# Reshaping an antibody Fv against a PD-(D/E)XK endonuclease domain

Target, a PD(D/E)XK endonuclease domain-containing protein from *Tsukamurella* (possibly one domain of it): MLAASWFTLRGHEVSWPLEPCRYDLVVNTGVELIRVQVKTTISRSANSWKVYLSTSRQGRTTYEEDEIDQFFIIDGDLTCYRIPLAAVKGLSAVHLSAYGRFRVEGFGNPRRTNEPSDR

Starting design, an antibody Fv with heavy chain (HC) and light chain (LC): VH: QVQLQESGPGLVKPSQTLSLTCTVSAYPINSDFDWNWIRQHPGKGLEWIGYITYDGRIEYNPSLKSRVTISRDTSKNQFSLKLSSVTAADTAVYYCARLHMLRMILSWGQGTTLTVSS VL: DIQMTQSPSSLSASVGDRVTITCRASQNINGLVAWYQQKPGKVPKPLIYSGSTLQSGVPSRFSGSGSGTDFTLTISSLQPEDVATYFCHQVFSRYETFGAGTKLELK

The two are predicted to dock like this:
């Protein structure tokens, strides 16, 4: 729900797959279609949000390039990340503190959504 | 499809401010991508200057940060570069570029040559 | 700041040769290296992203490999139209950096 709204508010078209598959959303950015897997986490470890990047429905496997293009991740503080599969290839879990480059506008801090990052 | 076009003066005097604008066609600059400025000195490689993201976040090359400002005008679908206190060392071809942060730079402007000369 | 050290700075090769260009990152970049081709008088053209994924329309003689800090662009059989300067680019850091470039010429 939140991930689809995030993309839609930015002018993207969002579709759900009709049949169960390895991605949650198809996002049309106007120039491409991207396959997005949505993950949420409330798990903290060592002062960082930990997110699992494997599926639990069909056995625990990591994702391959022919299955998804990116993860959209929402942490327990409602901070959002768009992480390409290549950046986490072969990893079943990551700590989001190492992925600050991929942080995008979230839902929890309105002041930061309107200010340049160089401040 | 997505097209970028640089515009600005070709010649600037030392100590003045360079001002360049990139006009983006066929895609809203506030929808996605990191909108970059990159320059190439004569006979040399590429130097990243900075970017402004679709959601307004800005980053600068630390070596240029004291002299550079990047801004945007979403109503005109443009983003801009200002480089202050130019010297002959700033003579280069300046590119605007569309970075897909999940992949690479997918679109480059044609480039505009800036010459700094008395 | 992540430095990208590209080598060699120039090389000459014959048509049909296997050409290898390397790029070393000063720290781990999680495989997020891109490669560009720039022909004389032209803008850079995308070749490879994420270390090994070919951009659409790029001939299959181009390949990318590597992990950690060491990355390689390979042309399996050099063609005359491959005369260009090649750049690596890291996109893992919020401060993007390019390698210095490798000028490839025909013998």

Residues were numbered sequentially along each chain. Everything said here about structure or binding was computed by a prediction model; none of it was measured in a laboratory.

The site on the target combined helix residues (W6, R10, A86, A87, R101, F102), strand residues (R82, P84) and loops (H12, T29 to E32, R103, V104). It was rich in arginine, with one acid, E32, and a nonpolar patch around P84, A86, A87 and F102. In the starting design, HC Y27 and F33 lay against the target's V31, while HC M101 and LC F92 covered F102. HC R103 formed a salt bridge with the target's E32. Each step below was compared with the current lead, the best design up to that point.

## Step 1: HC D55A

HC D55, in CDR-H2, used its side chain to hydrogen-bond the backbone of the target's E105, although the two acids also sat close together. The mutation cut this side chain back to a methyl group. Introducing D55A into the binder was predicted to leave its affinity for the target about the same, so the current lead stayed. A55 made only slight contact with E105. Losing the hydrogen bond may have been offset by removing the repulsion between two negative charges.

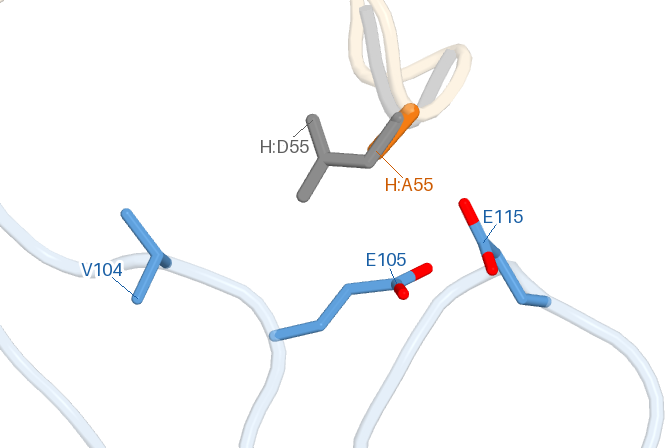
Close-up of HC D55A, with the old side chain in gray, the new one in orange and target residues V104, E105 and E115 in blue. These views use one predicted model apiece and draw its polar contacts as dashes; the description keeps to bonds found in a majority of the models.

## Step 2: HC G56V / LC L32A

HC G56, in CDR-H2, had no steady contact with the target. LC L32, in CDR-L1, rested against A86, A87 and F102. One mutation added a branched side chain, and the other trimmed a large nonpolar one. By prediction, G56V/L32A appeared strongly detrimental to binding, and the current lead was kept. The model found no dependable placement for the variant. Alanine offers less nonpolar surface to the A86/A87/F102 patch, which may have contributed, but the pair cannot be separated.

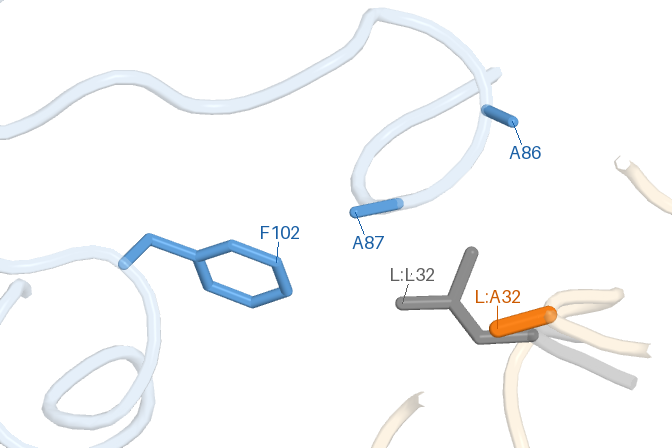
Close-up of LC L32A near target residues A86, A87 and F102.

## Step 3: HC D34Q

HC D34, in CDR-H1, formed a salt bridge with the target's R101. Glutamine is polar but uncharged. In our computational screen, D34Q was predicted to weaken binding greatly, and the current lead remained in place. No reliable pose emerged. A likely reason is that glutamine could not replace the negative charge facing R101.

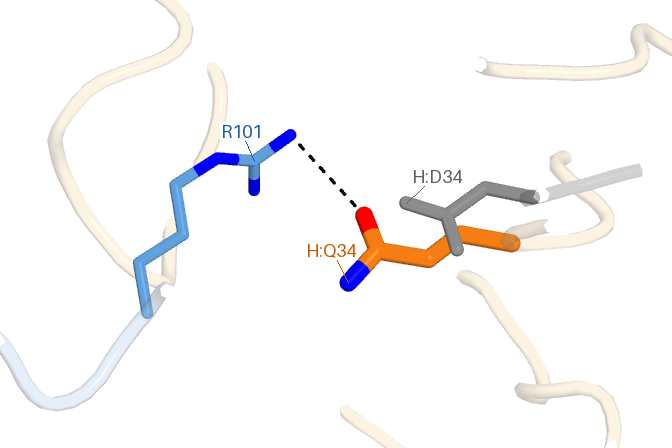
Close-up of HC D34Q near target residue R101.

## Step 4: HC Y51Q / HC D55F

HC Y51, in CDR-H2, both hydrogen-bonded and lay against the target's R101. HC D55 still held the E105 backbone. The mutations replaced an aromatic residue with a polar one at 51 and an acid with an aromatic at 55. Introducing Y51Q/D55F into the binder was predicted to leave its affinity for the target about the same; the current lead did not change. Q51 only grazed R101, whereas F55 settled against V104 and E105. The new contacts at 55 may have compensated for those lost at 51, though the pair was never split.

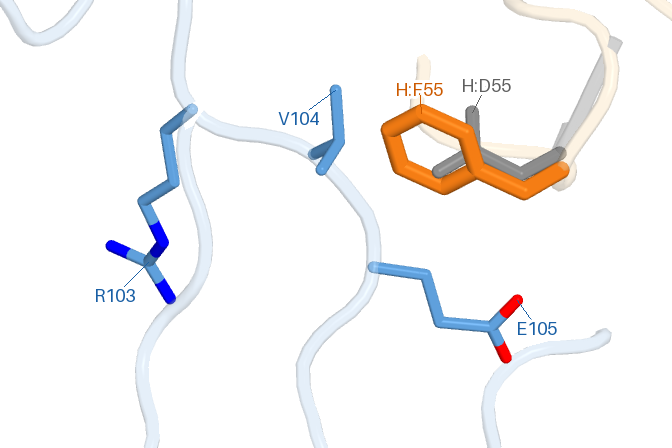
Close-up of HC D55F near target residues R103, V104 and E105.

## Step 5: LC N30W

LC N30, in CDR-L1, hydrogen-bonded through its side chain to the backbone of the target's A87, touched A87 itself, and also hydrogen-bonded Y99. Tryptophan is far bulkier and lacks the amide group. By prediction, N30W appeared detrimental to binding, and the current lead stood. The model could not place the variant with confidence. Tryptophan's size probably suited this spot poorly.

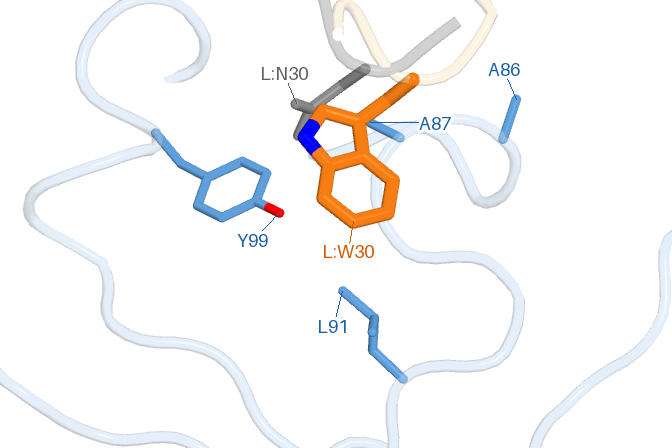
Close-up of LC N30W near target residues A86, A87, L91 and Y99.

## Step 6: HC D32R / LC L32S

HC D32, in CDR-H1, touched the target's H12 and formed a salt bridge with R82. LC L32 again covered A86, A87 and F102. The mutations reversed the charge at the first position and put a small polar residue at the second. In our computational screen, D32R/L32S was predicted to weaken binding greatly, so the current lead was retained. No trustworthy pose resulted. Arginine facing R82 would set like charges against each other, and serine would give up nonpolar surface; either or both could be responsible.

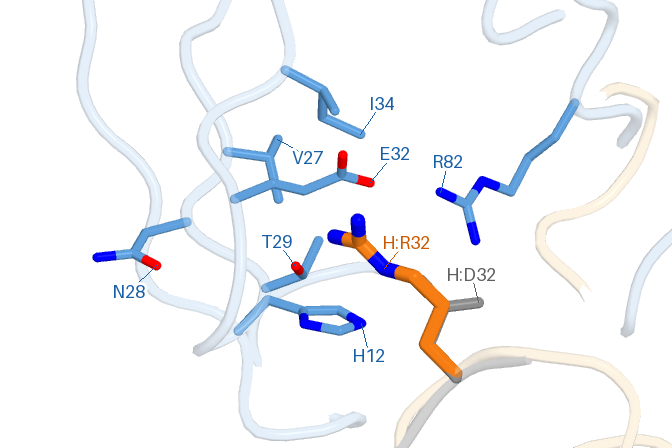
Close-up of HC D32R, laid onto the earlier design's pose, near target residues H12, V27, N28, T29, E32, I34 and R82.

## Step 7: HC D55K / LC R94E

HC D55 kept its hydrogen bond to the E105 backbone, and LC R94, in CDR-L3, made slight contact with the target's R101. Both mutations reversed a charge. Introducing D55K/R94E into the binder was predicted to decrease its affinity for the target, and the current lead was unchanged. The variant had no well-defined pose. By charge alone, lysine near E105 and glutamate near R101 might have looked favorable, so the contacts do not explain this result.

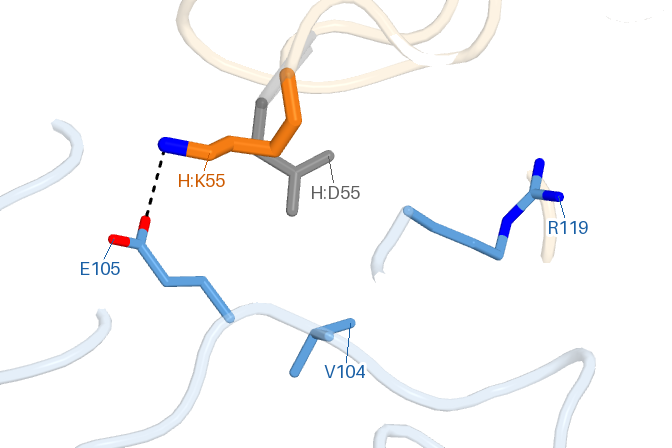
Close-up of HC D55K near target residues V104, E105 and R119.

## Step 8: HC H100R

HC H100, in CDR-H3, hydrogen-bonded and lay against the target's E32. Arginine brought a longer side chain with a full positive charge. By prediction, H100R appeared strongly beneficial to binding, and it became the current lead. R100 formed a salt bridge with E32, despite sitting near the like-charged R82. The pose shifted: HC F33 now met E32, HC R57 hydrogen-bonded the R101 backbone, and HC L102 reached A87. The D34 salt bridge with R101 and the D55 hydrogen bond were lost. The stronger charge pairing with E32 is the likeliest reason for the gain.

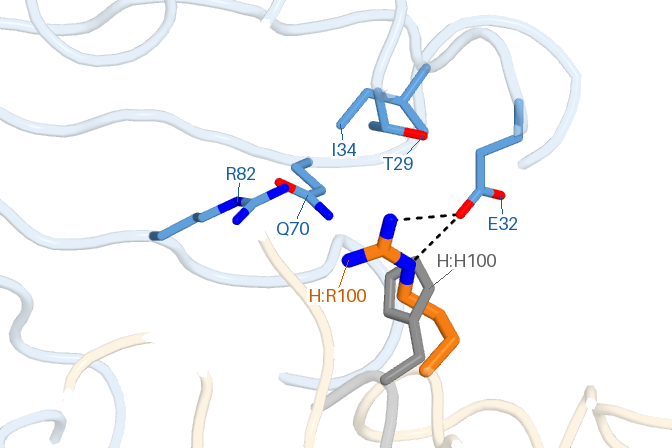
Close-up of HC H100R near target residues T29, E32, I34, Q70 and R82.

## Step 9: HC D55R

In the new pose, HC D55 had only light contact with the target's R103, V104 and E105. The mutation put a long, positively charged side chain there. In our computational screen, D55R was predicted to weaken binding greatly, and the current lead, carrying H100R, was kept. The model gave no dependable pose. Repulsion from R103 is one possible cause, although nearby E105 could have attracted the arginine.

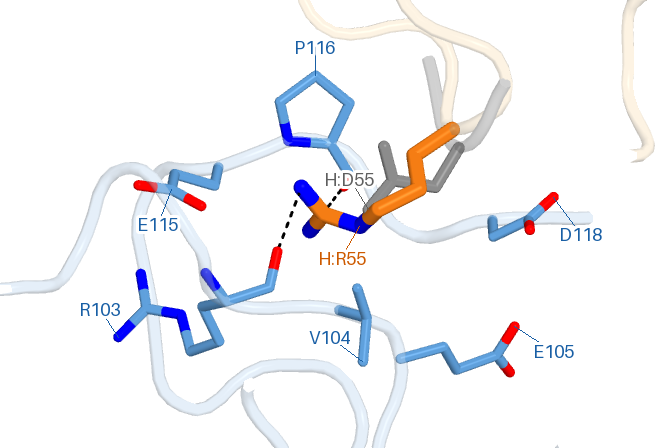
Close-up of HC D55R near target residues R103, V104, E105, E115, P116 and D118.

## Step 10: HC R100I

HC R100 held its salt bridge with the target's E32. Isoleucine is nonpolar and uncharged. Introducing R100I into the binder was predicted to decrease its affinity for the target greatly; the current lead kept its arginine. I100 hardly met E32, the pose shifted, and HC F33 lost its contact with E32. The backbone of LC S93 gained a hydrogen bond to R101. Isoleucine had no charge to offer E32, which probably outweighed that gain.

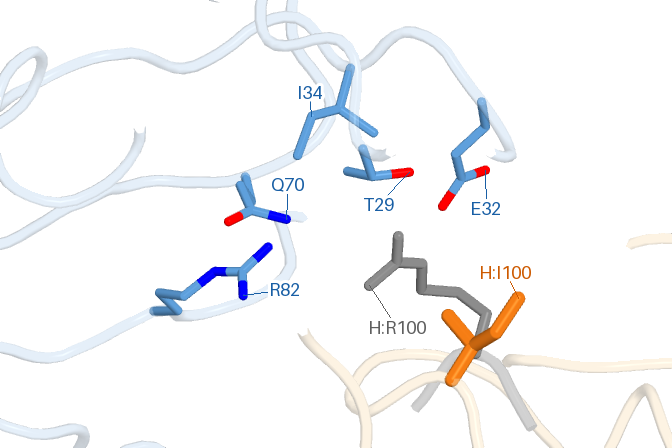
Close-up of HC R100I near target residues T29, E32, I34, Q70 and R82.

## Step 11: HC Y54K / HC G56L

HC Y54, in CDR-H2, lay against the target's W6, while G56 had no steady contact. The mutations exchanged an aromatic ring for a charged chain and glycine for a bulky nonpolar residue. By prediction, Y54K/G56L appeared strongly detrimental to binding, leaving the current lead as it was. No confident placement was found. Lysine lacks the aromatic surface that met W6, but G56L may have contributed too.

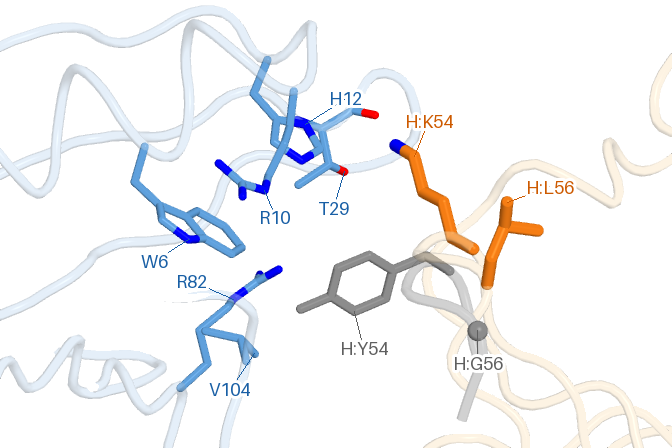
Close-up of HC Y54K and G56L near target residues W6, R10, H12, T29, R82 and V104.

## Step 12: HC Y54E / HC R57K

HC Y54 again met W6, and the side chain of HC R57 hydrogen-bonded the R101 backbone. The mutations put an acid at 54 and a different positively charged residue at 57. In our computational screen, Y54E/R57K was predicted to weaken binding greatly, and the current lead held. The variant's pose was unreliable. Glutamate, like lysine, has no aromatic ring for W6, though the share due to R57K is unknown.

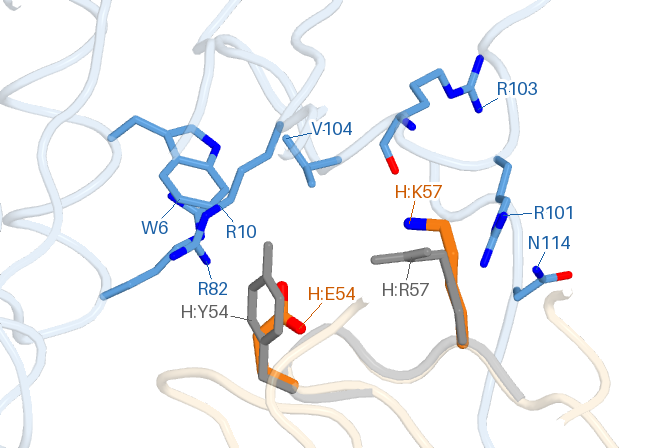
Close-up of HC Y54E and R57K, laid onto the earlier design's pose, near target residues W6, R10, R82, R101, R103, V104 and N114.

## Step 13: HC D32E / LC R94S

HC D32 touched the target's H12 and bridged to R82; LC R94 had slight contact with R101. The first mutation lengthened an acid, and the second removed a positive charge. Introducing D32E/R94S into the binder was predicted to increase its affinity for the target, and the pair joined H100R in the current lead. HC E32 kept the salt bridge with R82, added a hydrogen bond to H12 and reached T29. S94 still had only slight contact with R101. HC S31 lost a hydrogen bond to the R10 backbone, and HC R103 lost its salt bridge with the target's E32. Glutamate's extra length may explain the gain, but the pair was not tested apart.

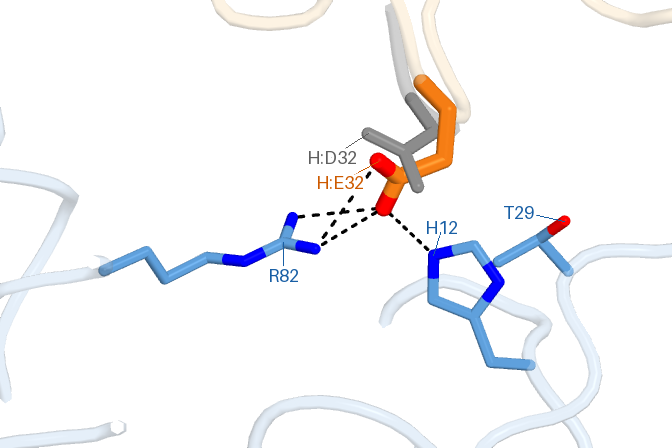
Close-up of HC D32E near target residues H12, T29 and R82.

## Step 14: HC L102T

HC L102, in CDR-H3, rested against the target's P84, A87 and F102. Threonine is smaller and more polar. By prediction, L102T appeared detrimental to binding, so the current lead kept leucine. T102 still met P84 and F102 but no longer A87. Reduced nonpolar contact is the simplest explanation.

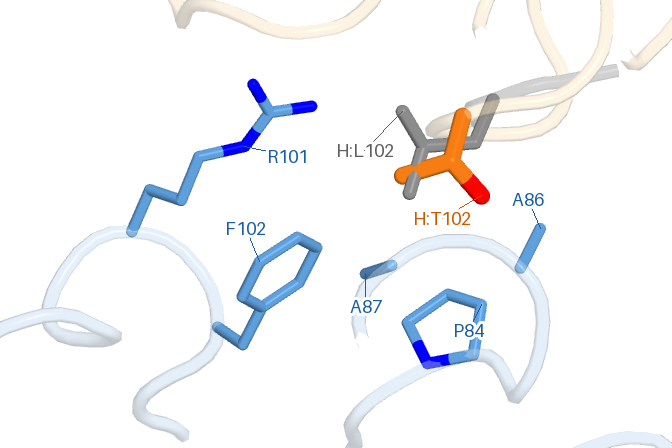
Close-up of HC L102T near target residues P84, A86, A87, R101 and F102.

## The final design

The best design overall carried HC H100R, HC D32E and LC R94S, and was predicted to bind far better than the starting design.

Final design: VH: QVQLQESGPGLVKPSQTLSLTCTVSAYPINSEFDWNWIRQHPGKGLEWIGYITYDGRIEYNPSLKSRVTISRDTSKNQFSLKLSSVTAADTAVYYCARLRMLRMILSWGQGTTLTVSS VL: DIQMTQSPSSLSASVGDRVTITCRASQNINGLVAWYQQKPGKVPKPLIYSGSTLQSGVPSRFSGSGSGTDFTLTISSLQPEDVATYFCHQVFSSYETFGAGTKLELK

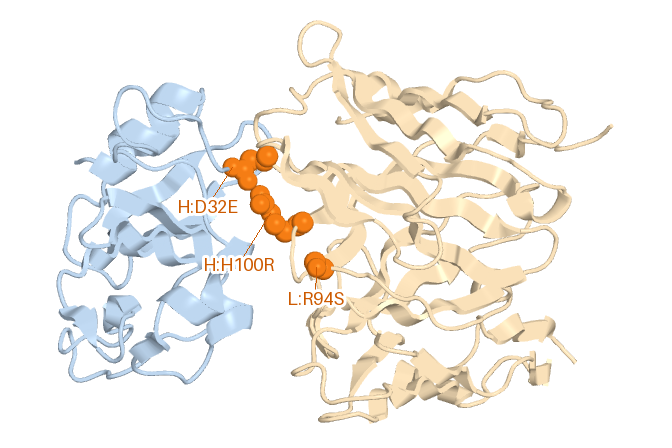
The whole final complex, with the target in pale blue, the binder in pale orange and the side chains that differ from the start as orange spheres.

## What this target wants from a binder

The predictions favored matching charge to charge at two places. HC 100 called for a positive side chain facing the target's E32: arginine outranked histidine, and isoleucine fared much worse. HC 32 seemed to want an acid facing R82 and H12, with glutamate favored over aspartate and arginine disfavored, though each of those changes came with a partner.

The nonpolar patch favored leucine at HC 102. Leucine also looked valuable at LC 32, where alanine and serine each appeared in much weaker pairs. Tyrosine at HC 54 looked similarly important, since both charged replacements fared badly in pairs. In the final pose, it hydrogen-bonded R82 instead of lying against W6.

HC 55 tolerated alanine, and phenylalanine when paired with Y51Q, but lysine (in a pair) and arginine were best avoided. At LC 30, tryptophan was disfavored. Aspartate at HC 34 was favored over glutamine in the starting design, but its salt bridge later disappeared without harming the prediction, so its role remains uncertain. HC 56, HC 57 and LC 94 were changed only in pairs and support no firm rule.